The target is a metallopeptidase family protein from Elusimicrobiota bacterium, possibly a single domain of it.

Target sequence: MDMNQFEKIIEEAFNRIPRKFKKILEKENIRLLPRESVPAAVKDKFKNSIVFGVFIGVPHNKRSIFNIQSEPTRIELYKESFVMAFTEQEEMETQIIKTVIHEIGHYFGFSEDELRNYLV

Starting nanobody, numbered sequentially along the chain: QVQLQESGGGLVQAGGSLRLSCAASGSISSIIGMDWDRQAPGKQRELVATITSGGSTKYADSVKGRFTISRDNAKNTVYLQMNSLKPEDTAVYYCNAFLDDSGGYWVLYWGQGTQVTVSS

Computed backbone of the complex, before any changes:
Amino acid sequence: MDMNQFEKIIEEAFNRIPRKFKKILEKENIRLLPRESVPAAVKDKFKNSIVFGVFIGVPHNKRSIFNIQSEPTRIELYKESFVMAFTEQEEMETQIIKTVIHEIGHYFGFSEDELRNYLV
Amino acid sequence: QVQLQESGGGLVQAGGSLRLSCAASGSISSIIGMDWDRQAPGKQRELVATITSGGSTKYADSVKGRFTISRDNAKNTVYLQMNSLKPEDTAVYYCNAFLDDSGGYWVLYWGQGTQVTVSS
Repeated sequence: MDMNQFEKIIEEAFNRIPRKFKKILEKENIRLLPRESVPAAVKDKFKNSIVFGVFIGVPHNKRSIFNIQSEPTRIELYKESFVMAFTEQEEMETQIIKTVIHEIGHYFGFSEDELRNYLV
Repeated sequence: QVQLQESGGGLVQAGGSLRLSCAASGSISSIIGMDWDRQAPGKQRELVATITSGGSTKYADSVKGRFTISRDNAKNTVYLQMNSLKPEDTAVYYCNAFLDDSGGYWVLYWGQGTQVTVSS
């Protein structure tokens, strides 16, 4: 799988999200960022694990007028982690889609039951 | 960090039962799914059972009707009830968890495994 294929799968997952949430992501400039691999600093933090992605930004439970943060909010996804974890292409694509939907859903506070409606 | 601790393995006679437990602890925001794999000597690792956060389950054909996966969300623990055990069930059983940690990372973790030995 190359980065162009990975990006297209991420776009497909994003298109499954309800329009009202897409508008909020655009308004708040929240970016979905595909990456080739997990940064070394992140790898060092995790043992016996494969890191597929991360949400970077102000935590929902700590967001307040007194906790203003300047760092852009973003979601990063790591192509090589999916390649390492899944041997079959169709399974890998399914897991990429599930990961994107789940990360966005947690940002908006979706329950796991609500997220199931968007999974393939 | 998240840690997975398997327990409940051991030696049992054919036709007997064992219950495996896997407790997830540490900086966990939510658990998306948990599963059990096994690896017999000289064989490839295979999926045994999976359970999602919503309670949906899937089983390998070789264990359907004999094994039951369940979870206790309050304890972040998954169980594998193994009934009517056969010598071919002898393996190291591994717990895996697919989760969102408190740092915003989406990660697959695995445990160290627990030995199950079924004597004839």

All structures and mutation effects described here come from computational prediction of the interface, not from measurement.

## Variant 1: G54->Y

What does G54->Y do in the nanobody's CDR2? It is predicted to be tolerated, with no real change from the starting design, which remains the reference for comparison. Glycine only grazes the target's R116, whereas tyrosine rests against it. Elsewhere, binder S30 gains a hydrogen bond to target E112, and binder W110 loses its backbone hydrogen bond to target N48. There is evidently room for a ring here, but the gains and the loss may cancel.

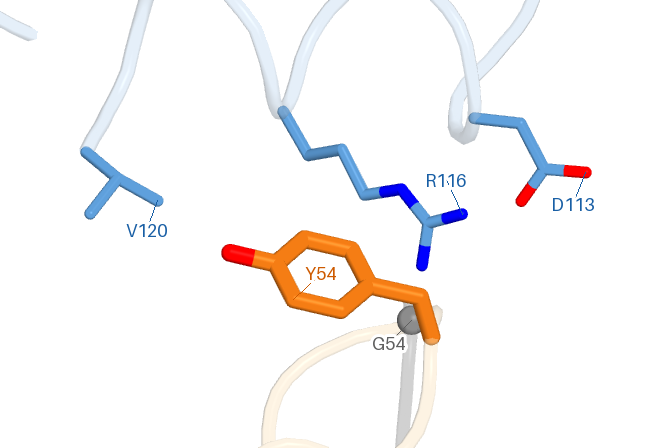
G54->Y near target D113, R116 and V120, with the old side chain in gray, the new one in orange and target residues in blue. The close-ups each come from a single predicted structure, whose polar contacts are dashed; the discussion ignores those that don't recur across predictions.

## Variant 2: Y105->F + V107->I

How does CDR3 respond to Y105->F + V107->I? The pair is predicted to be damaging and is dropped. In the reference, Y105 lies against the target's V42, F46 and V54, and V107 against its F46, S49 and V51. The variant cannot be placed reliably on the target, so its contacts are unknown. Removing a hydroxyl and adding a methyl group are small changes, which suggests a close fit, but either could be responsible.

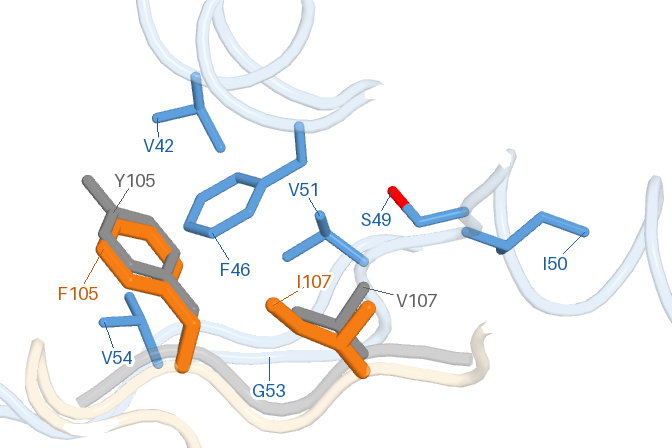
Y105->F + V107->I with target V42, F46, S49, V51 and V54.

## Variant 3: Y105->V

What happens with Y105->V alone in CDR3? This mutation is predicted to be damaging, and the tyrosine stays. No dependable binding geometry emerges for the variant. Valine is hydrophobic, but probably too short to span the target's V42, F46 and V54 as the ring does. Matching a nonpolar surface takes suitable size and shape as well as suitable chemistry.

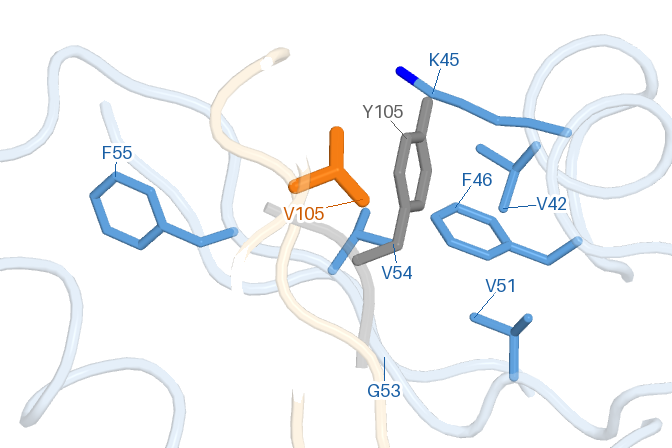
Y105->V with target V42, F46, V51 and V54.

## Variant 4: G104->I + V107->I

What comes of placing two isoleucines in CDR3 with G104->I + V107->I? The combination is predicted to be damaging, leaving the reference unchanged. Binder G104 makes a backbone hydrogen bond with target F55, and a branched side chain could restrict the conformation needed for it. The variant's position is too uncertain to check this. V107->I now appears in two unfavorable variants, but is not isolated in either.

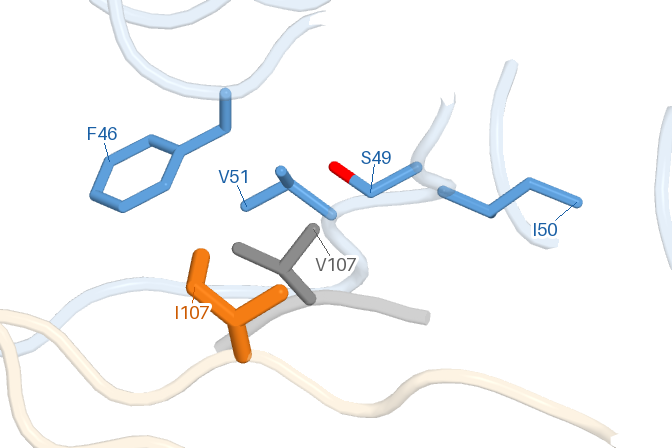
V107->I with target F46, S49, I50 and V51.

## Variant 5: G54->Y + W106->G + V107->H

How does G54->Y + W106->G + V107->H, spanning CDR2 and CDR3, fare? It is predicted to be damaging and is set aside, with no well-defined complex. In the reference, W106 pairs its backbone with the target's F52 and G53 and nestles against F52, T99, H102 and E103. Glycine removes that whole ring, while histidine brings polarity to position 107, beside target F46 and V51. Since G54->Y is tolerated alone, these two CDR3 changes are the likelier causes.

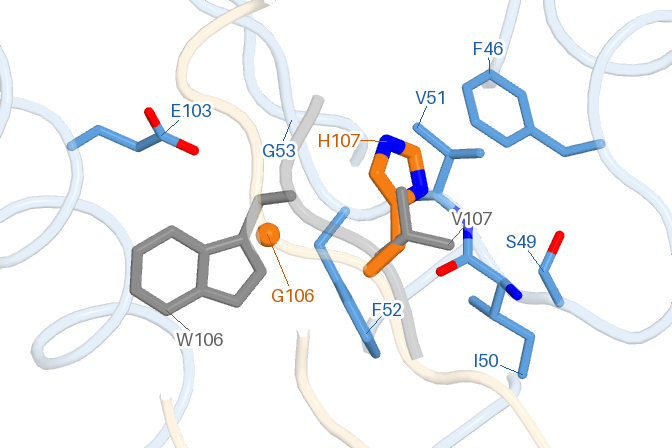
W106->G + V107->H, overlaid on the earlier design's pose, with target F46, V51, F52, G53 and E103.

## Variant 6: S102->G

What is the effect of S102->G in CDR3? It is predicted to be damaging, so serine is retained. Binder S102 has no consistent contact with the target, yet the variant loses a reliable placement. The contacts do not explain this. One possibility is that a glycine here, directly before binder G103 and G104, makes the loop too flexible.

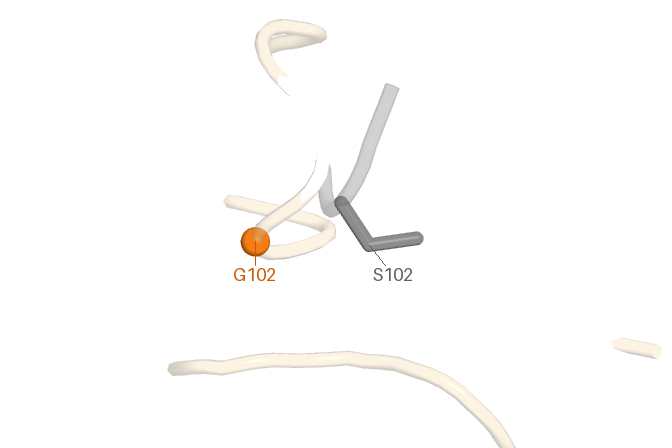
S102->G overlaid on the earlier design's pose, with no target residue close enough to be drawn.

## Variant 7: I32->S

What follows from I32->S in CDR1? The mutation is predicted to be advantageous, and this variant becomes the reference. Isoleucine sits against the target's H102, while serine just brushes E112. Binder D100 now touches H102 and hydrogen-bonds to it, although binder Q1 loses its hydrogen bond to the backbone of target K45. A small polar residue probably suits this polar patch and leaves the histidine accessible to CDR3. Giving up one contact can make room for a better one.

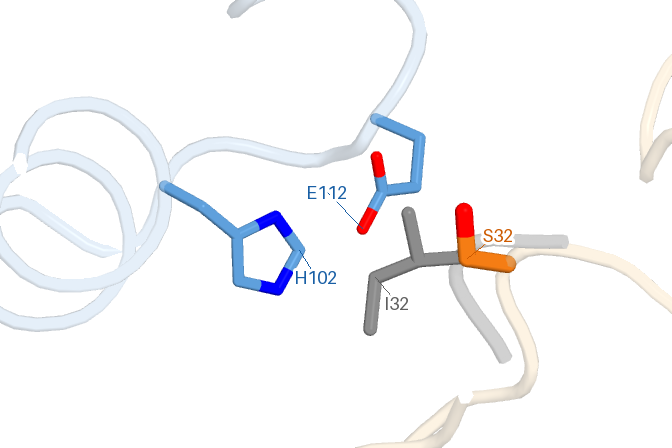
I32->S with target H102 and E112.

## Variant 8: S30->G + S53->R + L108->W

What if all three CDRs change through S30->G + S53->R + L108->W? This is predicted to be severely damaging, and none of the mutations is kept. In the reference, S30 and S53 only skim the target's E112 and R116, respectively. Binder L108 forms a backbone hydrogen bond with target I50 and leans on F52. Tryptophan might crowd that pairing, and arginine might be repelled by R116, but the variant gives no trustworthy arrangement with which to judge either idea.

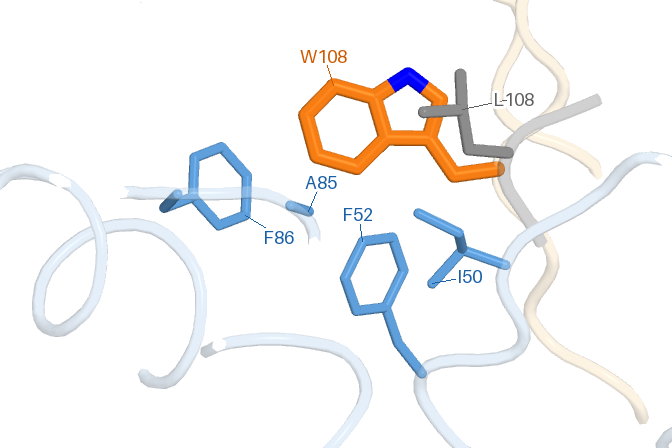
L108->W with target I50, F52, A85 and F86.

## Variant 9: S32->M + G103->I

How do S32->M in CDR1 and G103->I in CDR3 work together? The prediction is that they are damaging, so the reference stands. The original residues make only glancing contacts, S32 with target E112 and G103 with target V54 and F55, and the variant's placement is unresolved. Methionine may undo the benefit of a small polar residue at position 32, or isoleucine may strain the CDR3 turn. A lightly contacting position does not necessarily have room to spare.

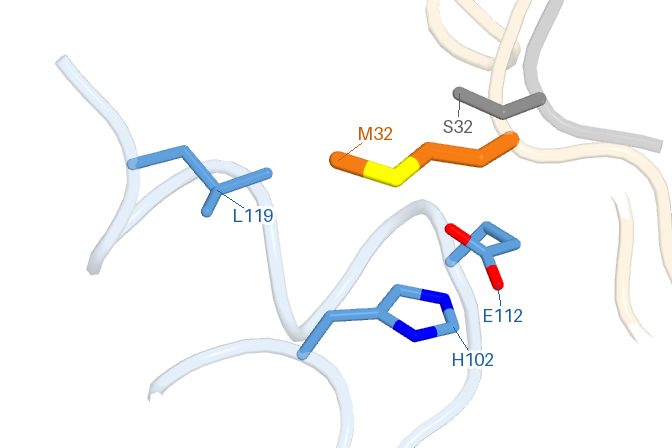
S32->M with target H102, E112 and L119.

## Variant 10: D100->T + G104->Y + L108->W

What does D100->T + G104->Y + L108->W do to CDR3? The set is predicted to be highly damaging and is discarded. Binder D100 hydrogen-bonds to the target's H102 and H106, though its negative charge lies near E103 and E112. Threonine removes that charge but may not keep the bonds. The other two mutations add large rings where the binder's backbone pairs with target F55 and I50. Crowding is plausible, but no clear complex emerges and the three effects cannot be separated.

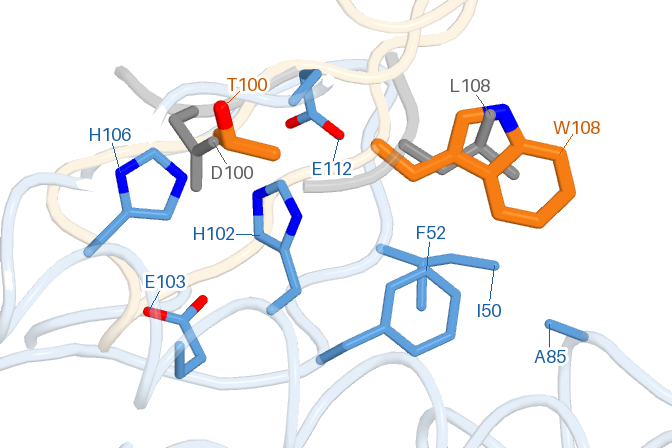
L108->W + D100->T, overlaid on the earlier design's pose, with target I50, F52, H102, E103, H106 and E112.

## Variant 11: F98->Y + D101->N

What is the result of F98->Y + D101->N in CDR3? Together they are predicted to be strongly damaging, and both original residues stay. Binder F98 touches the target's F52, and binder D101 touches its F46. The variant cannot be positioned with confidence. A hydroxyl may be poorly accommodated beside the nonpolar F52, or the aspartate's charge may help shape the loop. The known contacts do not account for so large an effect.

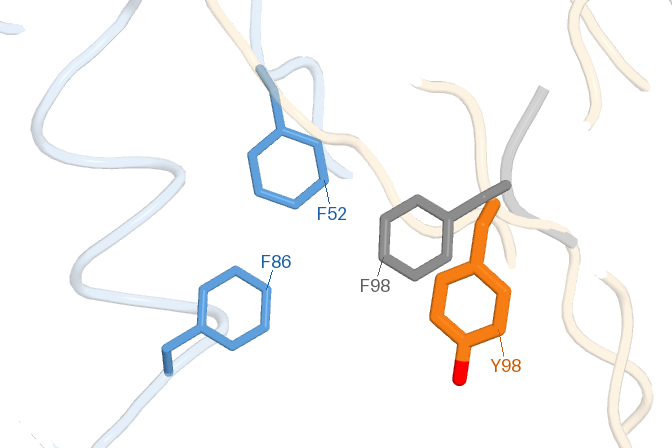
F98->Y, overlaid on the earlier design's pose, with target F52 and F86.

## Variant 12: G54->W + Y109->R

Where does G54->W + Y109->R, in CDR2 and CDR3, lead? This pair is predicted to be advantageous and is carried forward as the new reference. Tryptophan reaches the target's R116, with which glycine has no lasting contact. Arginine trades the tyrosine's packing against target F46 and S49 for a hydrogen bond to S49, and binder V107 also loses touch with F46.

An indole offers a broad face to an arginine side chain, while the flexible R109 can reach polar groups. Either may help. Tyrosine at position 54 also meets R116 without a net gain, so that contact alone cannot be assumed to explain the result.

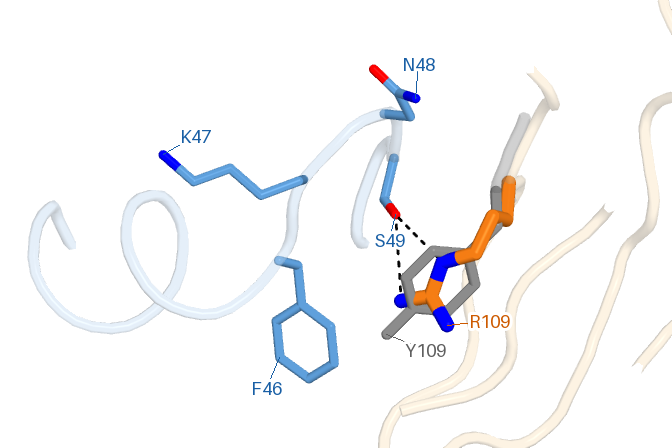
Y109->R with target F46, K47, N48 and S49.

## Variant 13: S30->T + W54->K + V107->W

How is S30->T + W54->K + V107->W received across the three CDRs? It is predicted to be very damaging and goes no further. Binder S30 has no persistent target contact in the reference. Lysine replaces the ring lying on target R116 with a like charge, and tryptophan may be too bulky for the place V107 occupies against target V51. Both explanations are tentative, because the variant has no settled position on the target.

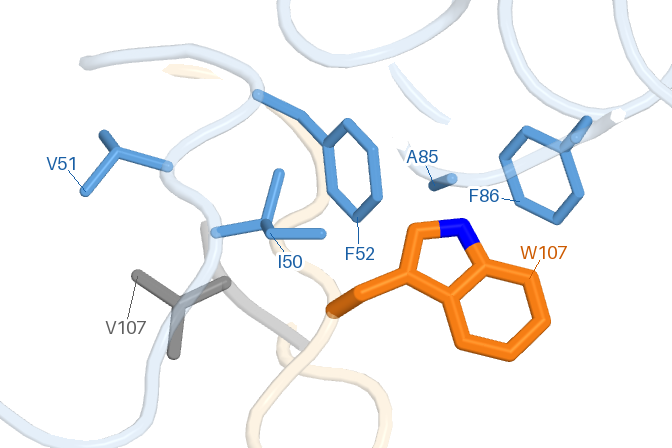
V107->W, overlaid on the earlier design's pose, with target I50, V51, F52 and F86.

## Variant 14: F98->W + D100->S + V107->L

What happens when CDR3 takes F98->W + D100->S + V107->L? The combination is predicted to be highly advantageous, and all three mutations enter the reference. W98 keeps the phenylalanine's contact with target F52 and reaches Q95 in place of F86. L107 keeps target V51 and recovers F46.

S100 gives up the aspartate's hydrogen bonds to target H102 and H106, now only grazing them. CDR1 takes over: S29 hydrogen-bonds to target H106, S30 to E112 and S32 to H102. Meanwhile, binder L108 loses contact with target F52, and R109 loses its bond to S49. Fuller hydrophobic packing and less negative charge near the target's glutamates probably outweigh these losses, though no single mutation can be credited.

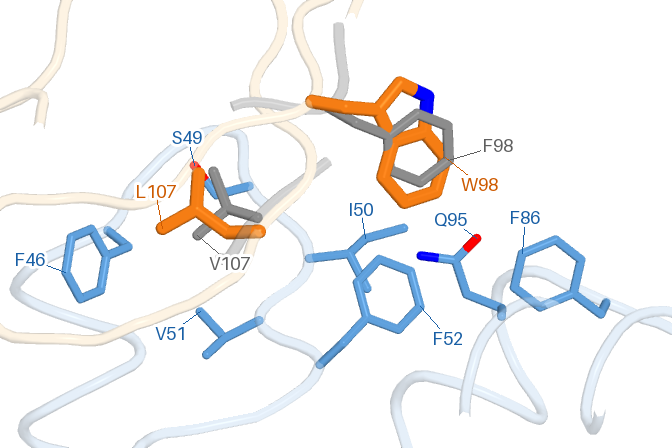
V107->L + F98->W with target F46, V51, F52, F86 and Q95.

## Variant 15: W54->S + R109->Y

What about W54->S in CDR2 combined with R109->Y in CDR3? This variant is predicted to be severely damaging, so W54 and R109 remain. In the current reference, W54 covers the target's R116 and L119, while R109 rests on N48 and hydrogen-bonds to the backbone of K47 and N48. Serine cannot cover as much surface, and tyrosine lacks arginine's multiple hydrogen-bond donors. No reliable complex is found. The result supports the pair introduced in variant 12 without showing which member matters more.

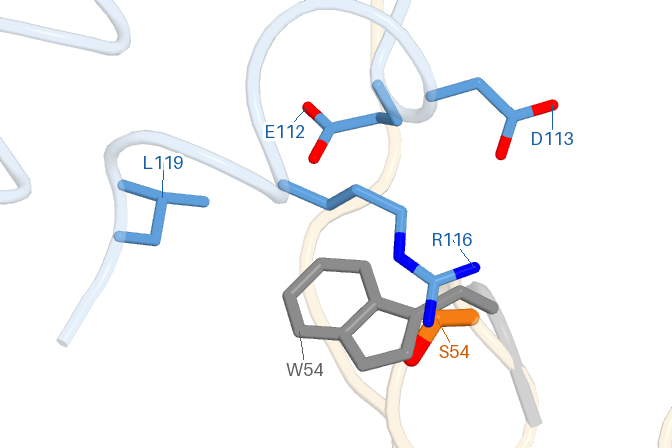
W54->S, overlaid on the earlier design's pose, with target E112, D113, R116 and L119.

## Variant 16: L107->F

How does L107->F affect CDR3? It is predicted to be damaging, and leucine is kept. Phenylalanine touches the same target residues, F46 and V51. Nearby, binder R109 loses its packing and backbone-directed hydrogen bond at target N48 and bonds to S49 instead, while binder S30 gains packing against target E112. The larger, rigid ring may displace the neighboring part of the loop, so unchanged partners need not mean an equally good fit.

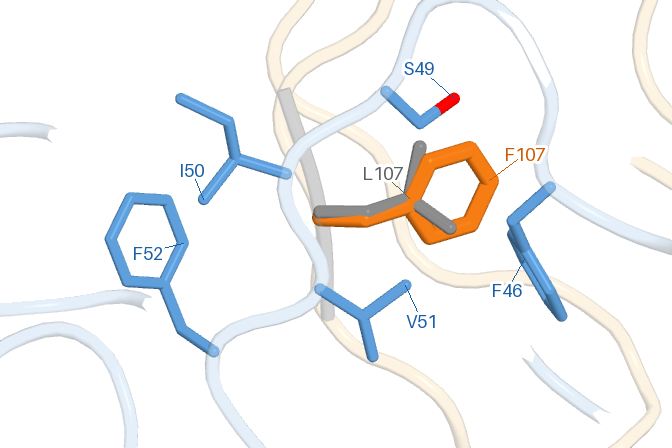
L107->F with target F46, S49, V51 and F52.

## Variant 17: L108->M

What does the CDR3 mutation L108->M bring? Methionine is predicted to be damaging here, and the reference is unchanged. The backbone hydrogen bond to target I50 survives. However, binder W98 loses contact with target Q95, and the hydrogen bond to target H106 passes from binder S29 to S100. Leucine may help position its neighbors better than the more flexible methionine, although the contacts at position 108 itself offer no explanation.

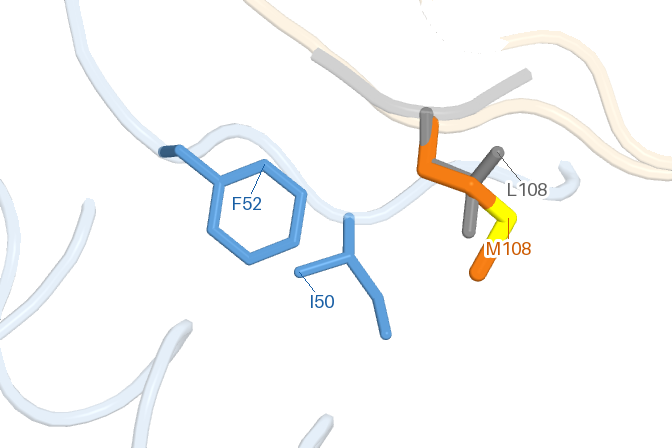
L108->M with target I50 and F52.

## The resulting design

The best design overall is variant 14, which carries I32->S + G54->W + F98->W + D100->S + V107->L + Y109->R. It is predicted to bind much better than the starting nanobody, with a confidently modelled interface.

Final sequence: QVQLQESGGGLVQAGGSLRLSCAASGSISSISGMDWDRQAPGKQRELVATITSWGSTKYADSVKGRFTISRDNAKNTVYLQMNSLKPEDTAVYYCNAWLSDSGGYWLLRWGQGTQVTVSS

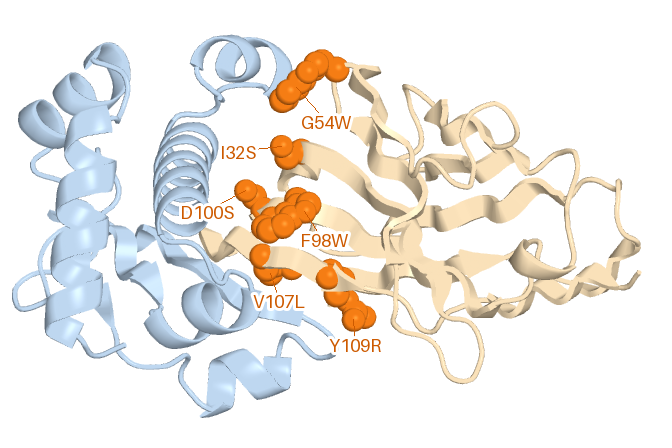
The whole final complex, with the target in pale blue, the binder in pale orange and side chains that differ from the start as orange spheres.

## What the predictions favor

The predictions favor a CDR3 that runs along an exposed strand of the target. Binder G104, W106, L108 and the framework residue W110 make backbone hydrogen bonds to target F55, G53, F52, I50 and N48. Hydrophobic side chains flank this pairing: Y105 against target V42, F46, V51 and V54, L107 against F46 and V51, W106 against F52, T99 and H102, and W98 against F52 and Q95.

Around the target's H102, H106 and E112, the favored residues are small, neutral and polar, with serines at binder positions 29, 30, 32 and 100. At the edges, the best design sets an aromatic W54 against target R116 and L119, and uses R109 to donate hydrogen bonds to the backbone of target K47 and N48.

Single mutations argue against valine at binder position 105, phenylalanine at 107, methionine at 108 and glycine at 102. Less certain, because they come only from combinations, are the warnings against bulk at 103, 104 and 108, removal of the W106 ring, changes to D101, and positive charge facing target R116.